# Editing a nanobody against a LytTR family transcriptional regulator

Our target is a LytTR family transcriptional regulator from Atopobiaceae, possibly just one domain of it: MMVRLIQREGQRGIEVTVLSAPGDQRAERLADRLRTASGKITAYTSQTGTERRVVPLASVASIRSDGDHALVRLVDGETLHSPSRLFELEAALQQTEFVRTSRQEVVNLDNVQTIRPEFGSRLVLGLRGGGEAVVSRSYAPQVKSRIGIVG

Here is the starting nanobody, numbered straight along the chain rather than by an antibody scheme: QVQLQESGGGLVQPGGSLRLSCAASGFTSSILQYGWFRQAPGKEREFVAASSASGGRTNYADSVKGRFTISTDNAKNTVYLQMNSLNSGDTAVYYCAASSIFDIRGRRPSDYEYWGQGTQVTVSS

Structure prediction before any mutation:
Amino acid sequence: MMVRLIQREGQRGIEVTVLSAPGDQRAERLADRLRTASGKITAYTSQTGTERRVVPLASVASIRSDGDHALVRLVDGETLHSPSRLFELEAALQQTEFVRTSRQEVVNLDNVQTIRPEFGSRLVLGLRGGGEAVVSRSYAPQVKSRIGIVG
Amino acid sequence: QVQLQESGGGLVQPGGSLRLSCAASGFTSSILQYGWFRQAPGKEREFVAASSASGGRTNYADSVKGRFTISTDNAKNTVYLQMNSLNSGDTAVYYCAASSIFDIRGRRPSDYEYWGQGTQVTVSS
């Protein structure tokens, strides 16, 4: 991989271009890691469509597993599609406010407003915009620790 | 059921300090949030400070910021309010509150399920 730094008078912000052959998965993974480092994530408007959206991580409420791909739920209620599996998305979201809440879900803790107990040592997270997410028993201790409500 | 008991109130001169304690008993493992409120005669109960049970998240009323510190000791099921640089505006009954629900704001009396009986703090020369 070759990296070139080019600095120009009048340049607004930082621009990164990843050049590769079509379909090179290494380039796609690199671009995704760069987007998450910039506080963004890529998803699609449909499972089979080609319309690609780049959205701020702050606008994402949760991500759920859906077979071999994932559903990206936004705080405004819109659902986008990712061709990645949940564990791949979770790995790309390390060092962010996303946390695993169950085998099938990660939640953006920046959108959590309330936490209440539920049966079976589960938790319910009240999200900005009125949505909720359930934290399973096995994940509840680490969610509490990440939010800073238990030691 | 959770029971709360405040202590540490009393008479203090302006500029002085007091430390309030609130001992929690009963089903204390369910507590996610503590709060301190106060009520002066003829006034509504007002927010002073809140803390998550671990102490990892705190917030304060503007009128006490920099002077008051909320802290927790989970081994003793106790929450504290250290009050420094006291003035006559701090004279009130101070109430400890607790909830099984964590609210990131946690500033309204309605955010809390359990309440102590209160302890009097009087600041006078």
């Amino acid at each position: 991989m070759m990296v070139r730094l080019i600095q120009r008078e009048g340049q607004r912000g930082i621009e990164v271009t990843v050049l590769s052959a079509p379909g090179d998965q290494r380039a796609e993974r690199l671009a995704d890691r760069l987007r998450t480092a910039s506080g963004k994530i890529t998803a699609y408007t449909s499972q089979t469509g080609t319309e690609r959206r780049v959205v701020p991580l702050a606008s994402v409420a949760s991500i759920r597993s859906d077979g071999d791909h994932a559903l990206v739920r936004l705080v405004d209620g819109e659902t986008l599609h990712s061709p990645s599996r949940l564990f791949e998305l979770e790995a790309a979201l390390q060092q962010t406010e996303f946390v695993r809440t169950s085998r099938q879900e990660v939640v953006n803790l920046d959108n959590v407003q309330t936490i209440r107990p539920e049966f079976g040592s589960r938790l319910v997270l009240g999200l900005r915009g009125g949505g909720e997410a359930v934290v399973s028993r096995s994940y509840a201790p680490q969610v509490k620790s990440r939010i800073g409500i238990v030691g | 059921q959770v029971q709360l008991q405040e202590s540490g109130g009393g008479l203090v001169q302006p500029g002085g300090s007091l430390r309030l304690s609130c001992a929690a008993s009963g089903f204390t493992s369910s507590i996610l949030q503590y709060g301190w409120f106060r009520q002066a005669p003829g006034k509504e109960r007002e927010f002073v400070a809140a803390s998550s049970a671990s102490g990892g998240r705190t917030n304060y009323a503007d009128s006490v910021k920099g002077r008051f510190t909320i802290s927790t000791d989970n081994a003793k099921n106790t929450v504290y309010l250290q009050m420094n640089s006291l003035n006559s505006g701090d004279t009130a009954v101070y109430y400890c509150a607790a909830s099984s629900i964590f609210d990131i704001r946690g500033r309204r009396p309605s955010d809390y399920e359990y309440w102590g009986q209160g302890t009097q703090v009087t600041v006078s020369s």

Every structure and every effect on binding that follows is computed, and none is measured.

## 1. R57S + I101T + I104G

We begin with R57S + I101T + I104G, and predicted affinity falls. In the starting design, the binder's R57, in CDR2, lies against target I147 and hydrogen bonds to its backbone. In CDR3, I101 rests on target R116, while I104 touches target Q113 and pairs with it backbone to backbone.

The variant cannot be placed reliably, so we have no new contacts to inspect. All three side chains shrink, and lost packing is a plausible cause. We keep the starting design as our working design.

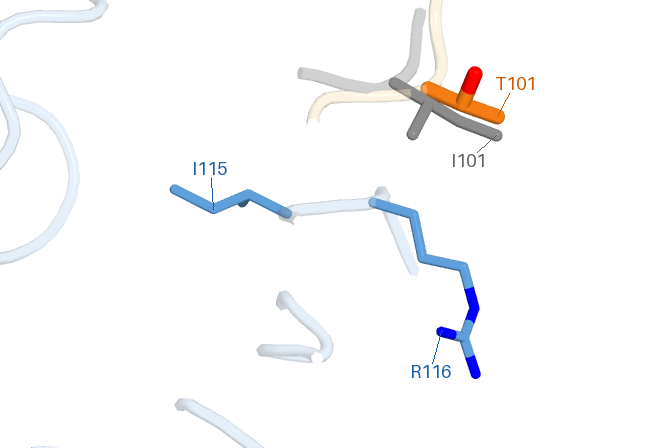
I101T is overlaid on the earlier design's pose near target I115 and R116, with the old side chain in gray, the new one in orange and target residues in blue. Here and below, any dashes link polar atoms that lie close in one sampled model; the description keeps to bonds found in a majority of the models.

## 2. S54F + G56Q + R57L

Next comes S54F + G56Q + R57L, a poorer predicted binder. All three edits lie in CDR2. In the working design, S54 hydrogen bonds to the backbone of target G148 and V150 and sits against I149 and V150. The binder's G56 just grazes target G148.

Phenylalanine and leucine have no side-chain groups to replace the hydrogen bonds of S54 and R57. That may be why no dependable pose emerges, and we leave these edits behind.

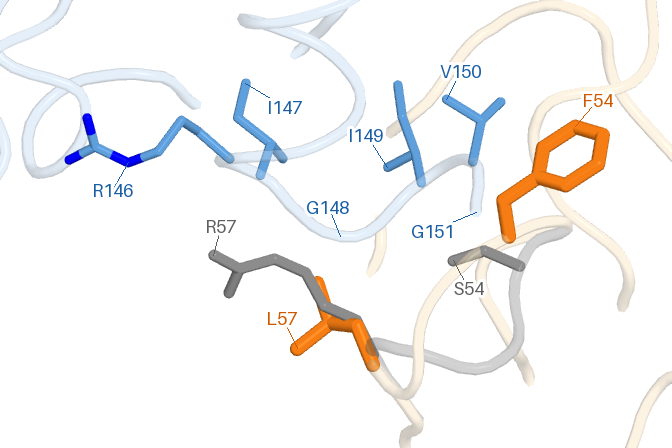
S54F and R57L are overlaid on the earlier pose beside target residues R146 through G151.

## 3. I101Y + F102L

With I101Y + F102L, predicted affinity is lower. Look at what the binder's F102 does in the working design. Its backbone hydrogen bonds to that of target I115, in a strand, and its ring lies against target I115 and I149.

Leucine is also hydrophobic, but it may cover those isoleucines less well, and tyrosine may be awkward beside target R116. With the variant's placement uncertain, we can't tell which matters. Neither edit is kept.

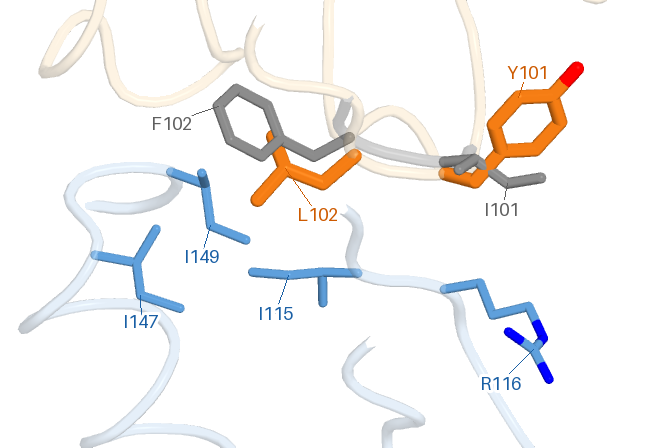
F102L and I101Y are superimposed on the earlier pose, with target I115, R116, I147 and I149.

## 4. S54G + I101V + D103S

For S54G + I101V + D103S, predicted affinity rises. The binder's position 54 gives up its serine contacts and now forms a backbone-to-backbone hydrogen bond with target G148. V101 still meets target R116 and also reaches T114. At binder position 103, aspartate lay against target T114, whereas serine only brushes Q113 and T114.

Glycine may help CDR2 settle against the target's loop, and valine's branched shape generally suits an extended backbone. We can't divide the credit, and all three edits enter the working design.

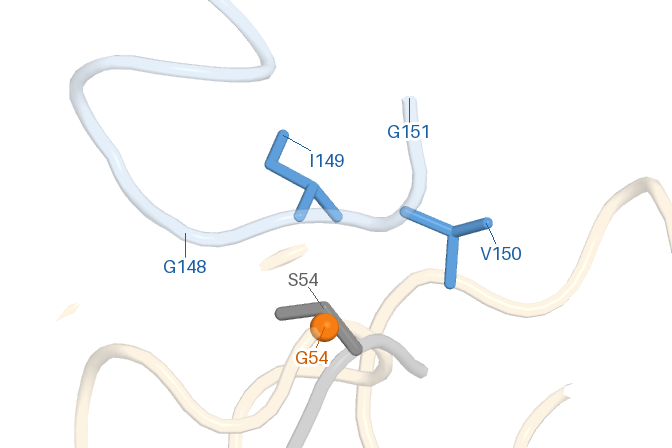
S54G is shown beside target G148, I149, V150 and G151.

## 5. G54S + S100A + V101T

Now take G54S + S100A + V101T, where predicted affinity falls sharply. The first edit restores the original serine where G54 bonds to target G148. The second removes a hydroxyl from a CDR3 residue that only skims target I115 and P117.

The third is subtle. Threonine has nearly valine's shape, but it brings a hydroxyl to where the binder meets target T114 and R116. Perhaps that spot prefers a nonpolar group, although the variant gives no trustworthy pose to check. The working design stands.

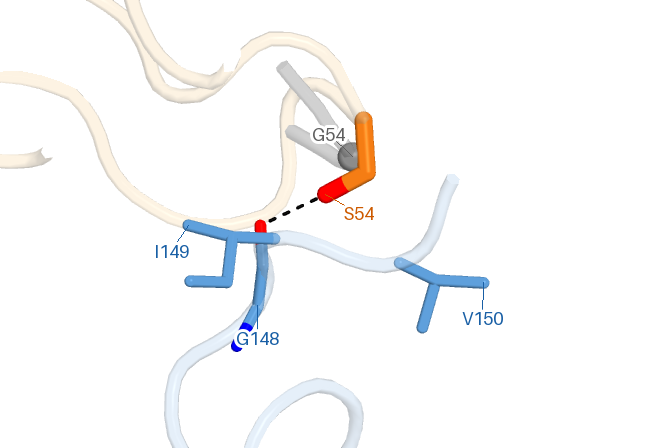
G54S appears next to target G148, I149 and V150.

## 6. S52L + V101L

S52L + V101L is predicted to be very harmful. The binder's S52, in CDR2, hydrogen bonds to the backbone of target G148 and touches I149. Leucine removes that hydroxyl and needs more room.

At binder position 101, leucine stays nonpolar, but it branches farther from the backbone than valine or isoleucine and may sit differently on target T114 and R116. No clear binding arrangement survives, and we discard both edits.

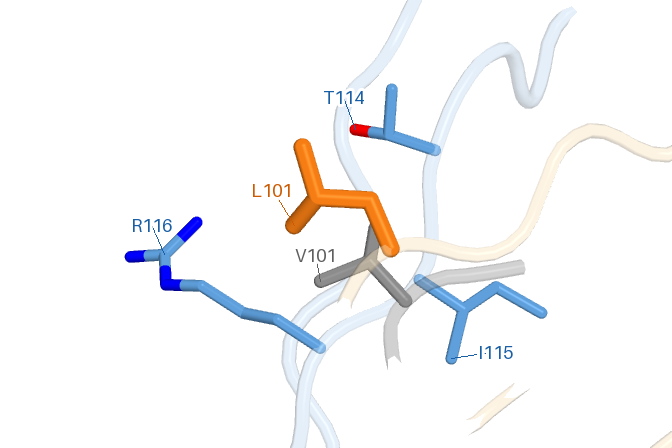
V101L is drawn with target T114, I115 and R116.

## 7. G56F + V101T + F102W

The variant G56F + V101T + F102W is a much poorer predicted binder. In the working design, F102 bonds to the backbone of target I115 and nestles against I115 and I147. Tryptophan's double ring may be too large for that space.

The variant also repeats threonine at binder position 101 and adds a ring where G56 grazed target I147 and G148. Its pose is unresolved, so crowding remains a guess. We carry nothing forward.

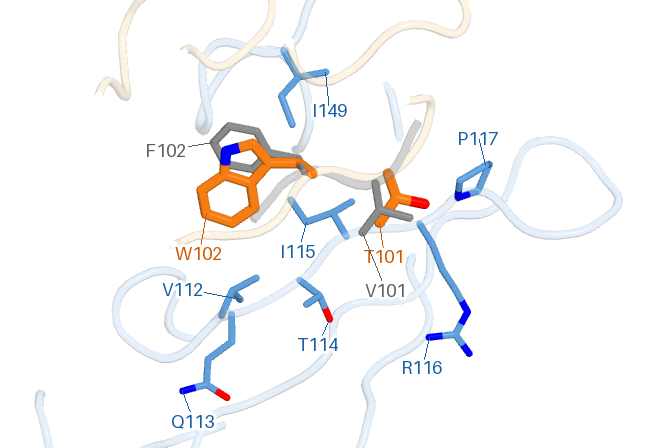
F102W and V101T are shown with target V112 through P117, and I149.

## 8. S52H + R57S + S103L

When we try S52H + R57S + S103L, predicted affinity is far lower. In the working design, the binder's R57 forms a salt bridge with target E97, on top of its contacts with I147. Serine has neither the charge nor the reach for that job.

Meanwhile, histidine replaces the compact S52 beside target G148, and leucine replaces the lightly engaged S103. The variant finds no convincing placement, plausibly because CDR2 loses its grip. The working design is unchanged.

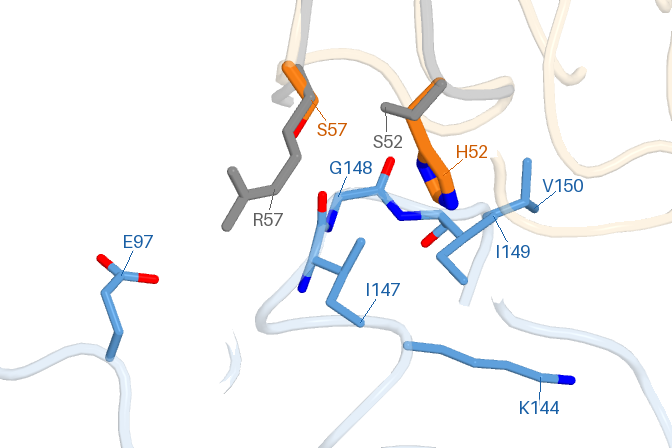
R57S and S52H are laid over the earlier pose near target E97, K144 and I147 through V150.

## 9. A53V + G56H + R57H

A53V + G56H + R57H is predicted to be harmful. Before the edits, the binder's A53 just touches target G148 and V150, and G56 just touches I147 and G148. Both gain bulk here.

Histidine at binder position 57 is shorter than arginine and mostly uncharged at neutral pH, so it is probably a weak partner for target E97. The pose is too uncertain to confirm that, and we set the variant aside.

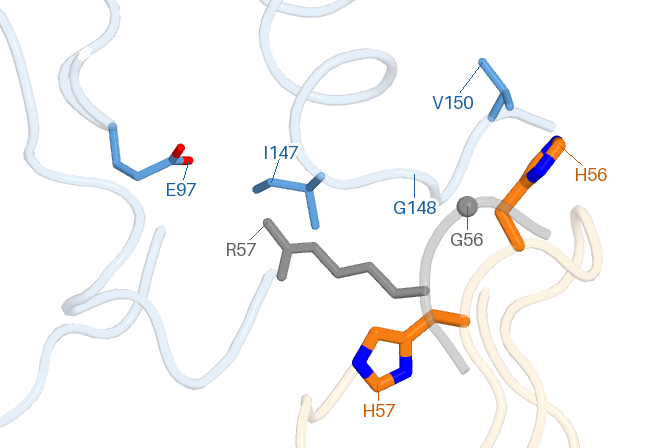
R57H and G56H are pictured with target E97, I147, G148 and V150.

## 10. L32V + A53F + S100L

With L32V + A53F + S100L, predicted affinity falls a long way. The binder's L32, in CDR1, rests on target I149, and the shorter valine may not reach it.

The other edits put large hydrophobic groups at binder positions 53 and 100, which had only glancing contact with the target. A light contact doesn't necessarily mean there is room to fill. We get no reliable pose and keep none of these edits.

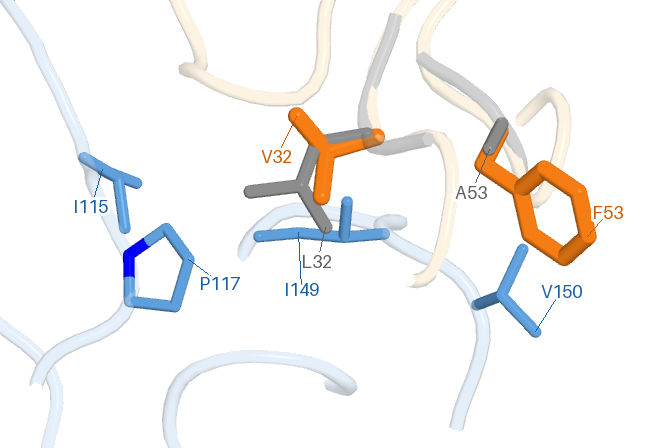
L32V and A53F are superimposed on the earlier pose near target I115, P117, I149 and V150.

## 11. G55P + S103H

Consider G55P + S103H, for which predicted affinity is higher. In CDR2, G55 had a backbone hydrogen bond with target G148. Proline, which has no backbone NH, loses that bond and leans against target V150 instead. In CDR3, H103 lies against target T114, which serine barely reached.

Proline may also stiffen the loop, while histidine offers a broader surface that is still polar. Either could explain the gain, and both join the working design.

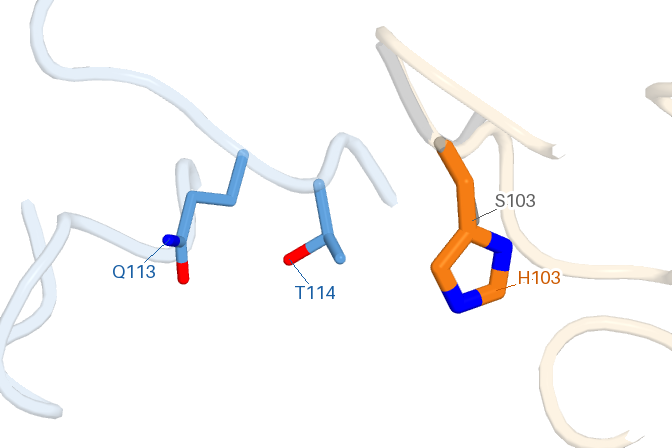
S103H is shown beside target Q113 and T114.

## 12. S52R + G56F + I104D

The combination S52R + G56F + I104D is a far poorer predicted binder. The working design's I104 sits against target V112, Q113 and I115 and pairs with the backbone of Q113. Aspartate would bring a charge to this largely hydrophobic patch, which is usually costly.

The binder's S52 and G56, both only just touching target G148, also become much larger. Without a credible pose we can't separate these effects, so the working design stays.

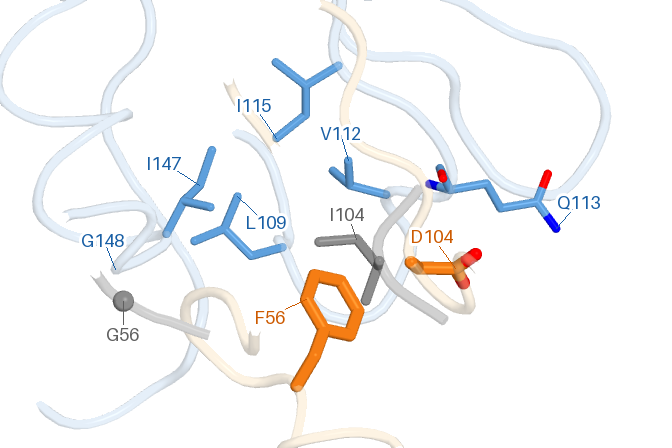
I104D and G56F are drawn with target L109, V112, Q113, I115, I147 and G148.

## 13. G56D + F102Y

For G56D + F102Y, predicted affinity is much lower. This time we do have a pose. The binder's Y102 keeps phenylalanine's backbone bond to target I115 and its packing against I115, I147 and I149. D56 now presses on target G148, which glycine only brushed.

These contacts don't explain the drop. Tyrosine's hydroxyl may be unwelcome among isoleucines, or aspartate may pay to shed water beside the target's loop. Both edits are dropped.

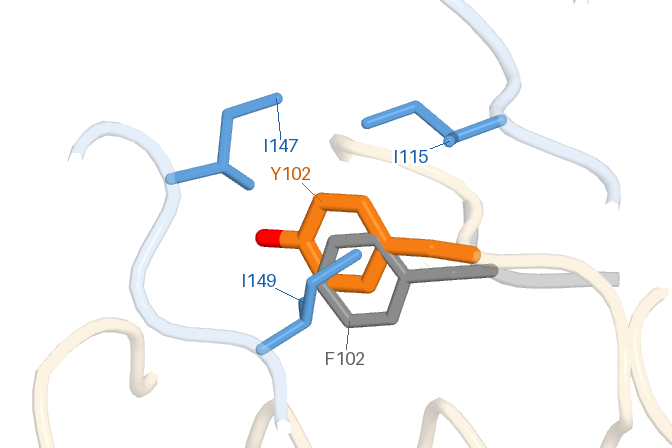
F102Y appears with target I115, I147 and I149.

## 14. S52H + V101N + F102V

S52H + V101N + F102V is predicted to be strongly harmful. Valine at binder position 102 likely falls short of spanning target I115, I147 and I149 as phenylalanine does. Asparagine makes position 101 polar where it meets target T114 and R116, and histidine again enlarges position 52 near target G148.

The model offers no firm placement, so these explanations stay tentative. We hold on to the working design.

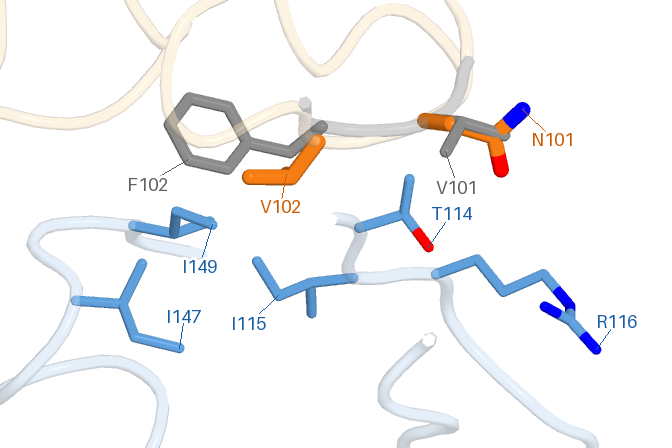
F102V and V101N are overlaid on the earlier pose with target T114, I115, R116, I147 and I149.

## 15. G54D + G56L + I104M

With G54D + G56L + I104M, predicted affinity rises. The binder's M104 keeps isoleucine's contacts with target V112, Q113 and I115, including the backbone bond. G54 had no consistent contact by this stage, and D54 only skims target R146, I147 and G148. L56 loses glycine's faint touch on G148.

The clearest gains are at unedited neighbors. The binder's S52 now hydrogen bonds to the backbone of target I147, and A53 lies against G148 and bonds to it backbone to backbone. This suggests that CDR2 has resettled, though we can't credit any single edit. All three are carried forward.

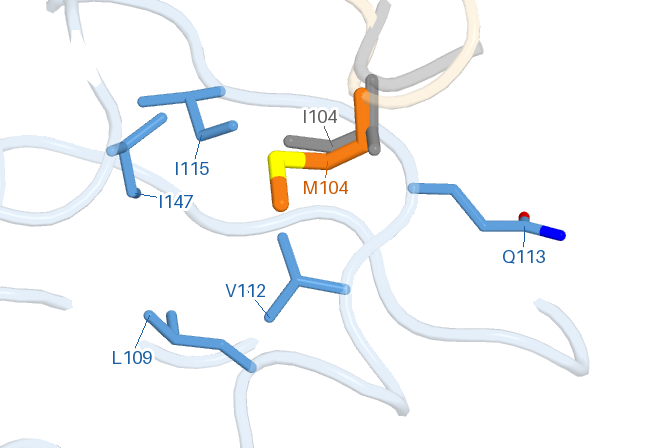
I104M is shown with target L109, V112, Q113, I115 and I147.

## What this target wants from a binder

That last variant is the best design overall: QVQLQESGGGLVQPGGSLRLSCAASGFTSSILQYGWFRQAPGKEREFVAASSADPLRTNYADSVKGRFTISTDNAKNTVYLQMNSLNSGDTAVYYCAASSVFHMRGRRPSDYEYWGQGTQVTVSS

Relative to the start, it carries S54D + G55P + G56L + I101V + D103H + I104M. Its predicted affinity is far higher, and its modelled interface is moderately confident.

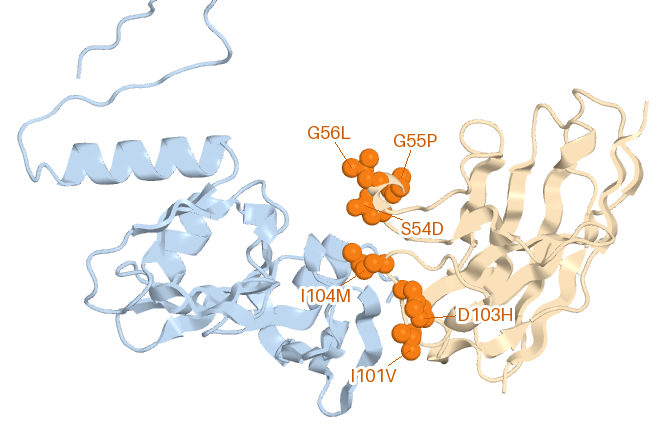
The whole final complex is shown with the target in pale blue, the binder in pale orange and side chains that differ from the start as orange spheres.

Because edits always came in groups, our lessons about single positions are inferences. The predictions favor a CDR3 that runs along the target's strand, with binder positions 102 and 104 bonding to the backbone of target I115 and Q113. They favor phenylalanine at 102, against target I115, I147 and I149, and a hydrophobic methionine or isoleucine at 104. Against target T114, they favor a compact, nonpolar valine at binder position 101 and histidine at 103.

In CDR2, they favor small residues, S52 and A53, that hydrogen bond to the target backbone around I147 and G148. They also favor R57, which reaches target E97, lies on I147 and bonds to the backbone of R146, despite that residue's like charge. Binder positions 54 to 56 accept some changes and may matter mostly for loop shape, while framework N74 rests on target V150.

The predictions argue against bulk at binder positions 52 and 53, polar or larger residues at 101, and glycine or aspartate at 104. Above all, keep R57 and F102, since every variant that replaces either is a poorer predicted binder.